How does a small protein grip an exposed β-strand? Backbone groups along the strand's edge need hydrogen-bond partners, while the greasy and charged side chains around it each need suitable neighbors. That is the problem posed here by a probable chorismate pyruvate-lyase from Vibrionaceae.

Target sequence: MSKFKELHLQALMDAVWEEPEWQRLEASPVGSWLLERHSMTERLKAHCHTLSVELLGLYEIEQSALSYDESTLLGDQACMVREVVLSGDGKAWLCARTLVPKSTLTEKEQDIAELGAVPLGQRVFNQANARRDAIEVATVMVEGQPLLARRSRLWVNEKPMLVSELFLPHAPVYQEEG

Starting binder, 65 residues: MRERTYEFKSWLEMFEFLREFARENGDDDDDDDDDSIASLLSRFEISIKIYIGDDGNTYEVIIRQ

The two are predicted to dock like this:
């Protein structure tokens, strides 16, 4: 695992999550990215010719490894952890870490092999029972640079998962005019 | 160090290739039930990249030995 990937994944794990200032963020172009309730992957895809997802890590953690907040949001159980980077036109845009409780998984290999933030998100939002809640935001420092992050809970058939997302320096969110 | 790149048009084709790779390059008593992608990634130096397309995804696998 590269030093770049370790630094960004660690920043997500160490982030201090805060309730969004909803009214202020909804009025700004940057805020619209942080508050996106639909597929982030589809939003990113609209900004490039080629979108790719690279699998950075896929491993299990025991329930004792969950923070208090994570256990409150997901239930106290073992999780599969999926870590990915999404790149638009060869440039890294988003680093994501997803906690998927064991009870949320139905078929381990098929779901896990396609679990970039993208494929799961597309599958979820194509089903009528998908929803997102508990959106929280953070600014994290990576190598002296402040980067935007968010965490949200995604529900599929009333089973939760927790998605943490770090917008990398070249991401479209930082290219908004204003 | 040797690096090889493979492309697949479906998850199933990629997964079956990786299982055969692990069988050919693993221990002879490597027949346990944990044939998951997570297990394969922990045992071998494999990188997986998925290119998202309107008509389907392309799965790129890089194996370093």
């Amino acid at each position: 695992m590269s030093k770049f990937k370790e630094l960004h994944l660690q920043a997500l794990m160490d982030a201090v999550w805060e309730e969004p200032e909803w009214q202020r963020l909804e009025a700004s172009p940057v805020g619209s990215w942080l508050l996106e309730r639909h597929s982030m992957t589809e939003r990113l895809k609209a900004h490039c010719h080629t979108l790719s997802v690279e699998l950075l890590g896929l491993y299990e953690i025991e329930q004792s490894a969950l923070s208090y907040d994570e256990s409150t949001l997901l239930g106290d159980q073992a999780c599969m952890v999926r870590e990915v980077v999404l790149s638009g036109d060869g440039k890294a845009w988003l680093c994501a870490r997803t906690l998927v409780p064991k009870s949320t998984l139905t078929e381990k290999e098929q779901d896990i092999a396609e679990l970039g933030a993208v494929p799961l998100g597309q599958r979820v939002f194509n089903q009528a029972n998908a929803r997102r809640d508990a959106i929280e935001v953070a600014t994290v420092m990576v190598e002296g640079q402040p980067l935007l992050a968010r965490r949200s809970r995604l529900w599929v058939n009333e089973k939760p998962m927790l998605v943490s997302e770090l917008f990398l320096p070249h991401a479209p969110v930082y290219q908004e005019e204003g | 160090m040797r690096e090889r790149t493979y492309e697949f048009k479906s998850w199933l084709e990629m997964f079956e290739f990786l299982r055969e790779f692990a069988r050919e390059n693993g221990d002879d008593d490597d027949d346990d039930d944990d044939d998951s992608i997570a297990s394969l990634l922990s045992r071998f130096e494999i990188s997986i990249k998925i290119y998202i397309g309107d008509d389907g995804n392309t799965y790129e696998v890089i194996i370093r030995q």

All structures and shifts in binding described here come from computation, not measurement.

At the start, the binder's second strand pairs with the target, joining binder Ile48, Ile50 and Ile52 to target Leu55, Val53 and Leu51 through backbone hydrogen bonds. The binder's second helix covers target Leu55 and Leu58, and its first reaches target Glu114. Every change below is made in the binder.

## Variant 1

Q: Would F15V, D35Q, I48L and I52L make the binder better?

A: Probably not; predicted binding looks unchanged. Both strand leucines keep their backbone bonds, with Leu52 trading target Lys45 and Val118 for Pro119. Positions 15 and 35 make no lasting contact either way. The starting design remains the running best.

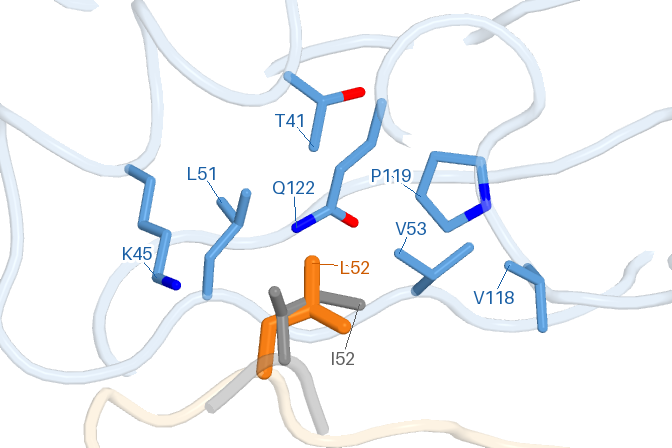
I52L near target Lys45, Val118 and Pro119, with the old side chain gray, the new orange and target residues blue. Each close-up shows one of several predicted models, with close polar atoms joined by dashes; the text goes by what most predictions agree on, which may be fewer bonds.

## Variant 2

Q: Will S36P, K49R, I52Y and D54G let the binder engage the target more strongly?

A: No, less strongly, the prediction says. Binder Arg49 gains a salt bridge to target Glu54, but Gly54 gives up the one to target Lys45, which Tyr52 also leaves. Releasing that lysine may contribute, though no change is tested alone.

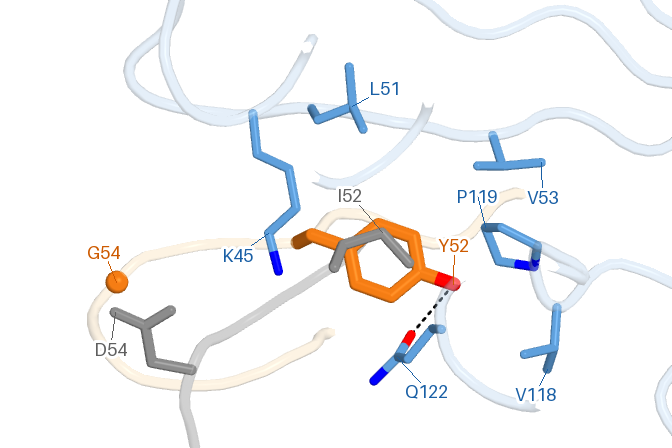
I52Y and D54G near target Lys45, Leu51 and Pro119.

## Variant 3

Q: What is the expected binding outcome of I50F?

A: Probably diminished binding. This strand position keeps its backbone bond to target Val53, and the ring adds contact with target Ala117 and Pro119. Those gains don't explain the loss; perhaps the ring is too bulky.

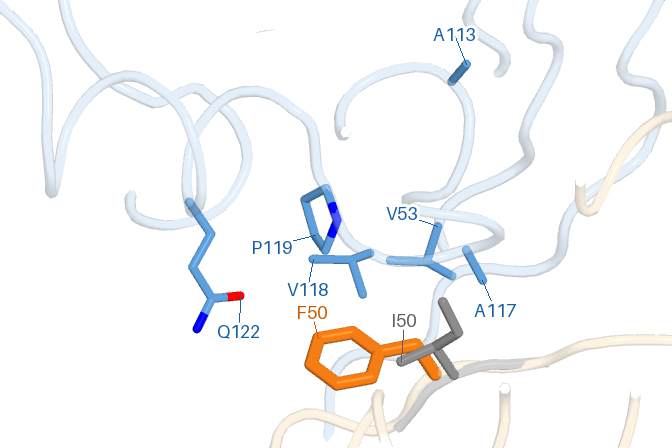
I50F near target Val53, Ala117 and Pro119.

## Variant 4

Q: Is I50A tolerated without loss of affinity?

A: Yes, predicted affinity is about unchanged. Alanine keeps the bond to target Val53 and touches target Ala117, suggesting that the backbone does much of the work here. Ile50 stays.

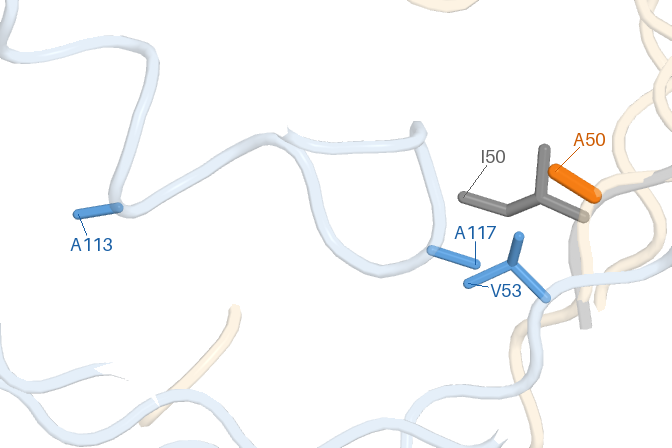
I50A near target Val53 and Ala117.

## Variant 5

Q: Would I37L make the binder better?

A: Probably, yes; predicted binding improves. In the second helix, isoleucine touches only target Leu58, whereas leucine also reaches target Glu114 and Leu115. Branching farther from the backbone may let it span both leucines, although binder Leu41 loses target Leu55. This becomes the running best.

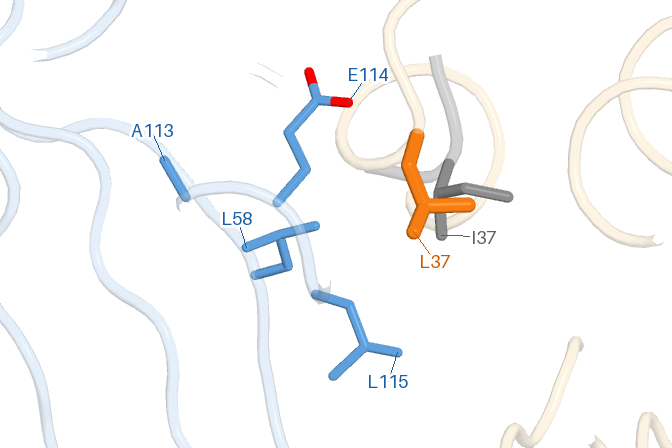
I37L among target Leu58, Glu114 and Leu115.

## Variant 6

Q: Will K49N, Y51S, I52H and D54W let the binder engage the target more strongly?

A: No, far less strongly by prediction, and no reliable placement emerges. The replaced residues, in and just beyond the pairing strand, contact target Ser52, Glu54, Val53 and Lys45, so several supports may go at once.

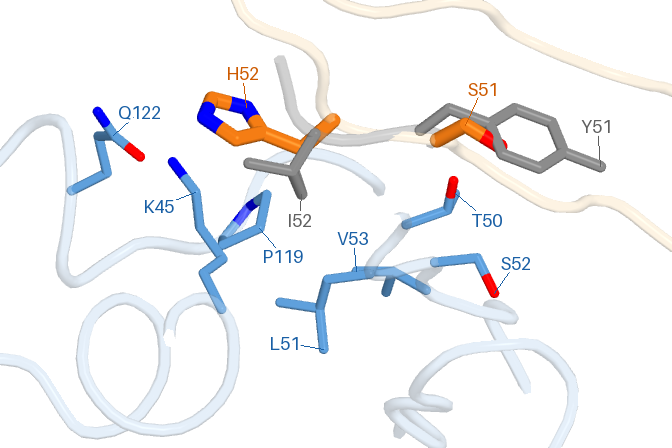
I52H and Y51S near target Leu51, Ser52 and Val53.

## Variant 7

Q: What is the expected binding outcome of W11M, L37M, K49S and Y51V?

A: Probably much diminished binding. Binder Met11 swaps target Asp111 for Ala113, and Met37 loses target Glu114. The shorter Ser49 and Val51 merely graze the target strand, where lysine and tyrosine rest against it. Thinner packing is a plausible cause.

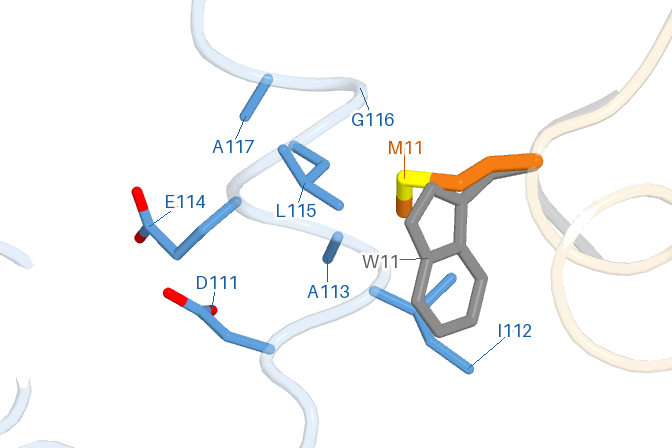
W11M near target Ala113, Leu115 and Gly116.

## Variant 8

Q: Are I48L, K49P, I52R and Y59F tolerated without loss of affinity?

A: No, predicted affinity falls sharply, leaving the binding arrangement uncertain. Proline suits strands poorly, and arginine brings positive charge where binder Ile52 meets target Lys45 and nonpolar residues. Either could be responsible.

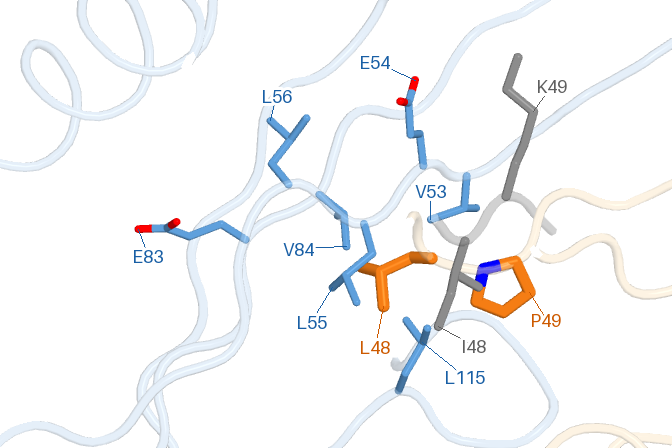
I48L and K49P near target Glu54 and Leu55, with the variant laid onto the earlier design's pose.

## Variant 9

Q: Would L37Y, K49Y, Y51E and I52L make the binder better?

A: Probably not; predicted binding looks far worse, with no trustworthy complex. I52L appears in a neutral variant earlier, so suspicion falls more on the others, which enlarge binder residue 37 and shift charge unfavorably near target Glu54.

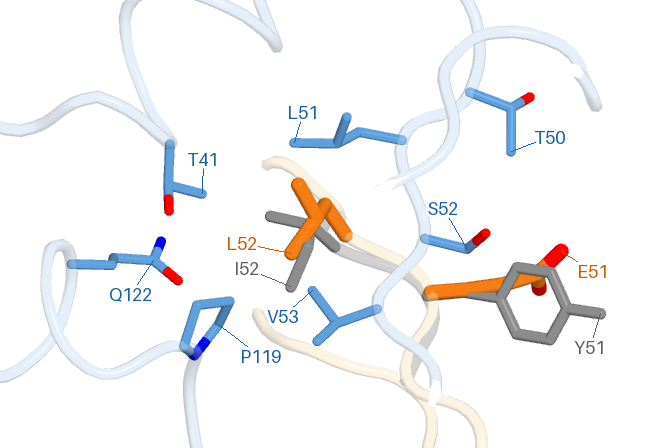
I52L and Y51E near target Ser52 and Val53, with the variant laid onto the earlier design's pose.

## Variant 10

Q: Will W11Y, S36P, G53A and Y59H let the binder engage the target more strongly?

A: No, modelled binding is far weaker. Binder Tyr11 hydrogen-bonds to the backbone of target Glu114, but the binder shifts, its Ile52 stops packing against target Val53, and Pro36 and His59 lose their predecessors' faint contacts. One new bond evidently guarantees little.

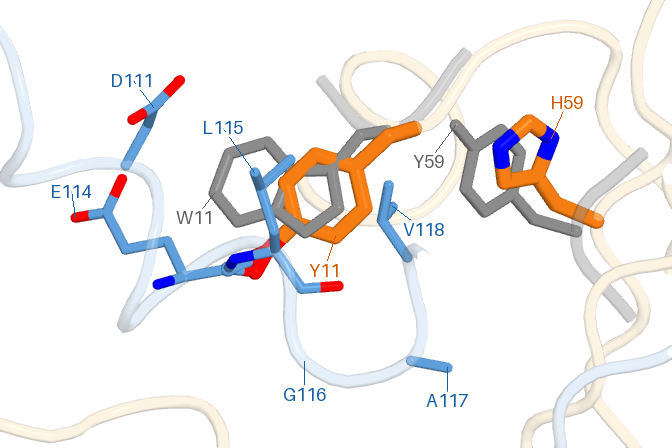
W11Y and Y59H near target Glu114, Leu115 and Val118.

## Variant 11

Q: What is the expected binding outcome of F15L?

A: Probably unchanged binding. Neither side chain at this first-helix position touches the target consistently, which may explain the indifference. The running best keeps Phe15.

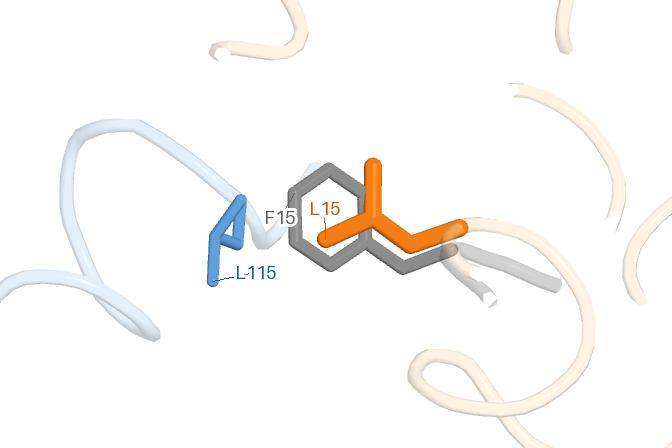
F15L with target Leu115.

## Variant 12

Q: Are L37R, K49R, I50V and N57G tolerated without loss of affinity?

A: No, much predicted affinity is lost, and the binder finds no convincing position. Arg37 puts a charge where leucine lies against target Leu58 and Leu115, a likely penalty that cannot be separated from the other changes.

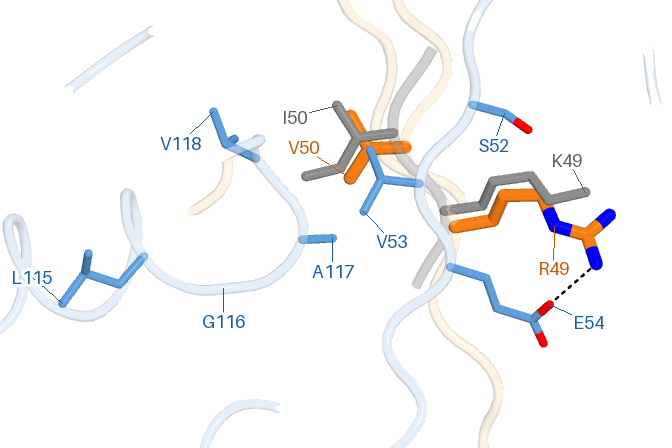
I50V and K49R near target Val53, Glu54 and Leu115.

## Variant 13

Q: Would A38M make the binder better?

A: Probably not; predicted binding looks unchanged. From the second helix, methionine keeps alanine's contact with target Leu58 and extends to target Tyr59 and Glu60. The extra reach brings no evident benefit, so Ala38 stays.

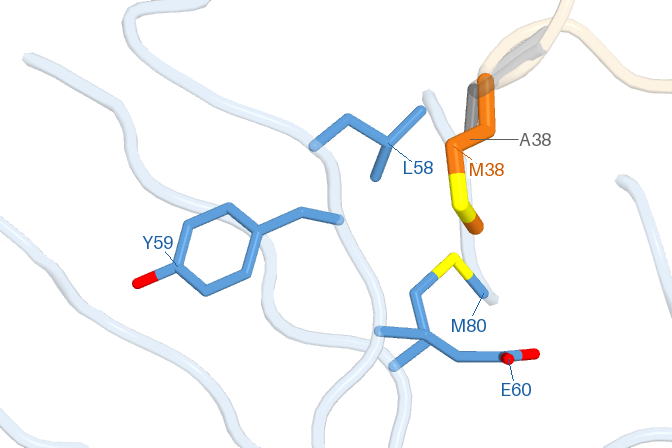
A38M near target Leu58, Tyr59 and Glu60.

## Variant 14

Q: Will D34E let the binder engage the target more strongly?

A: No, about as strongly, by prediction. This loop residue keeps its charge and has no persistent target partner at either length. Binder Trp11 picks up target Ala113, but the running best stands.

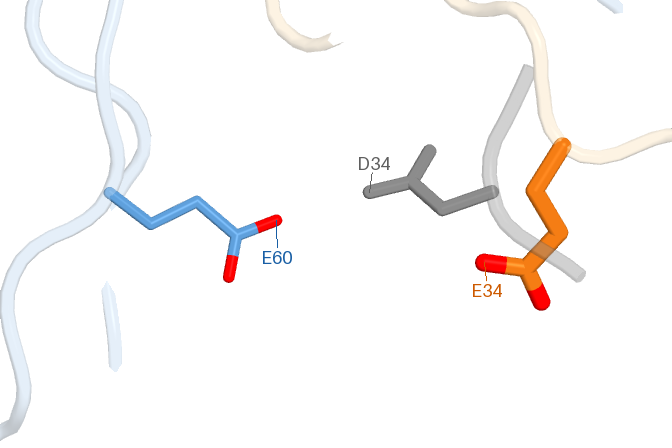
D34E with target Glu60.

## Variant 15

Q: What is the expected binding outcome of L37H?

A: Probably much diminished binding. Histidine retains only target Leu115. The binder shifts, and its Ala38 and Leu41 both leave target Leu58, despite new first-helix contacts with target Ile112. A polar ring seems a poor fit for this greasy patch.

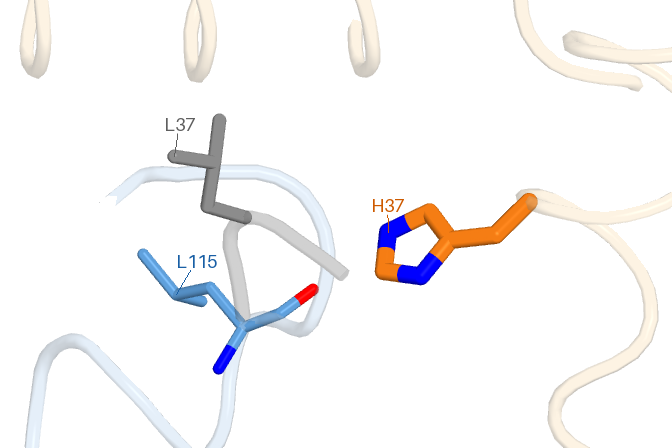
L37H beside target Leu115, with the old binder laid onto the new pose.

## Variant 16

Q: Are W11Y, L37F, Y51F and Y59F tolerated without loss of affinity?

A: No, predicted affinity drops. Binder Phe51 keeps target Ser52 and Phe59 settles against target Val118, but Tyr11 loses target Gly116, and Phe37 loses both target leucines. Shape may therefore matter at 37 as well as greasiness, though the change is not isolated.

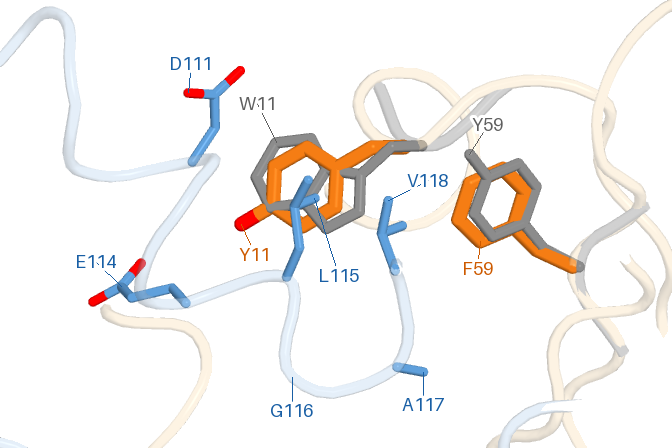
W11Y and Y59F near target Asp111, Leu115 and Val118.

## Variant 17

Q: Would W11N, F15L, I50L and N57D make the binder better?

A: Probably, yes; predicted binding improves. Binder Asn11 replaces tryptophan's packing with a hydrogen bond to the backbone of target Glu114 and contact with target Val118. Leu50 keeps its strand bond and moves from target Leu115 to Ala117 and Val118. Leu15 only brushes the target, and Asp57 has no lasting contact.

Elsewhere, binder Leu37 gains a backbone hydrogen bond to target Glu114 and Tyr59 packs against target Val118, while Ile52 stops packing against target Leu51 and Val53. A closer hold on the target loop may explain the gain, but no single change can claim it. All four are kept.

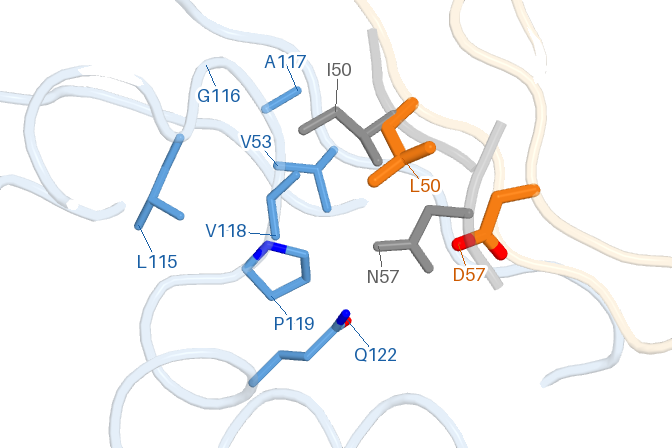
I50L and N57D near target Val53, Ala117 and Val118.

## What this target wants

The best design overall carries W11N, F15L, I37L, I50L and N57D. It is predicted to bind far better than the start, with a confidently modelled interface.

Final binder: MRERTYEFKSNLEMLEFLREFARENGDDDDDDDDDSLASLLSRFEISIKLYIGDDGDTYEVIIRQ

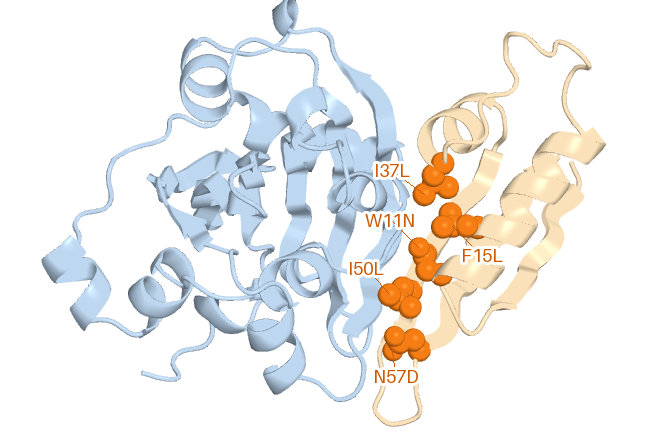
The final complex, with the target pale blue, the binder pale orange and side chains that differ from the start as orange spheres.

The predictions favor a strand paired through binder positions 48, 50 and 52, with aliphatic side chains there. Between them, binder Lys49 and Tyr51 lie across target Ser52, with the lysine also reaching Glu54; every variant replacing either fares worse, though always alongside other changes.

The clearest preference is for leucine at binder 37, which joins Ala38 and Leu41 over target Leu58. Against the target loop, the favored combination has a small hydrogen-bonding asparagine at binder 11 for Glu114, with Leu50 and Tyr59 packing against Val118.

The predictions argue against histidine at 37 and phenylalanine at 50, and less directly against other rings or a charge at 37 and proline in the pairing strand. The changes tried alone at 15, 34 and 38 offer no expected gain.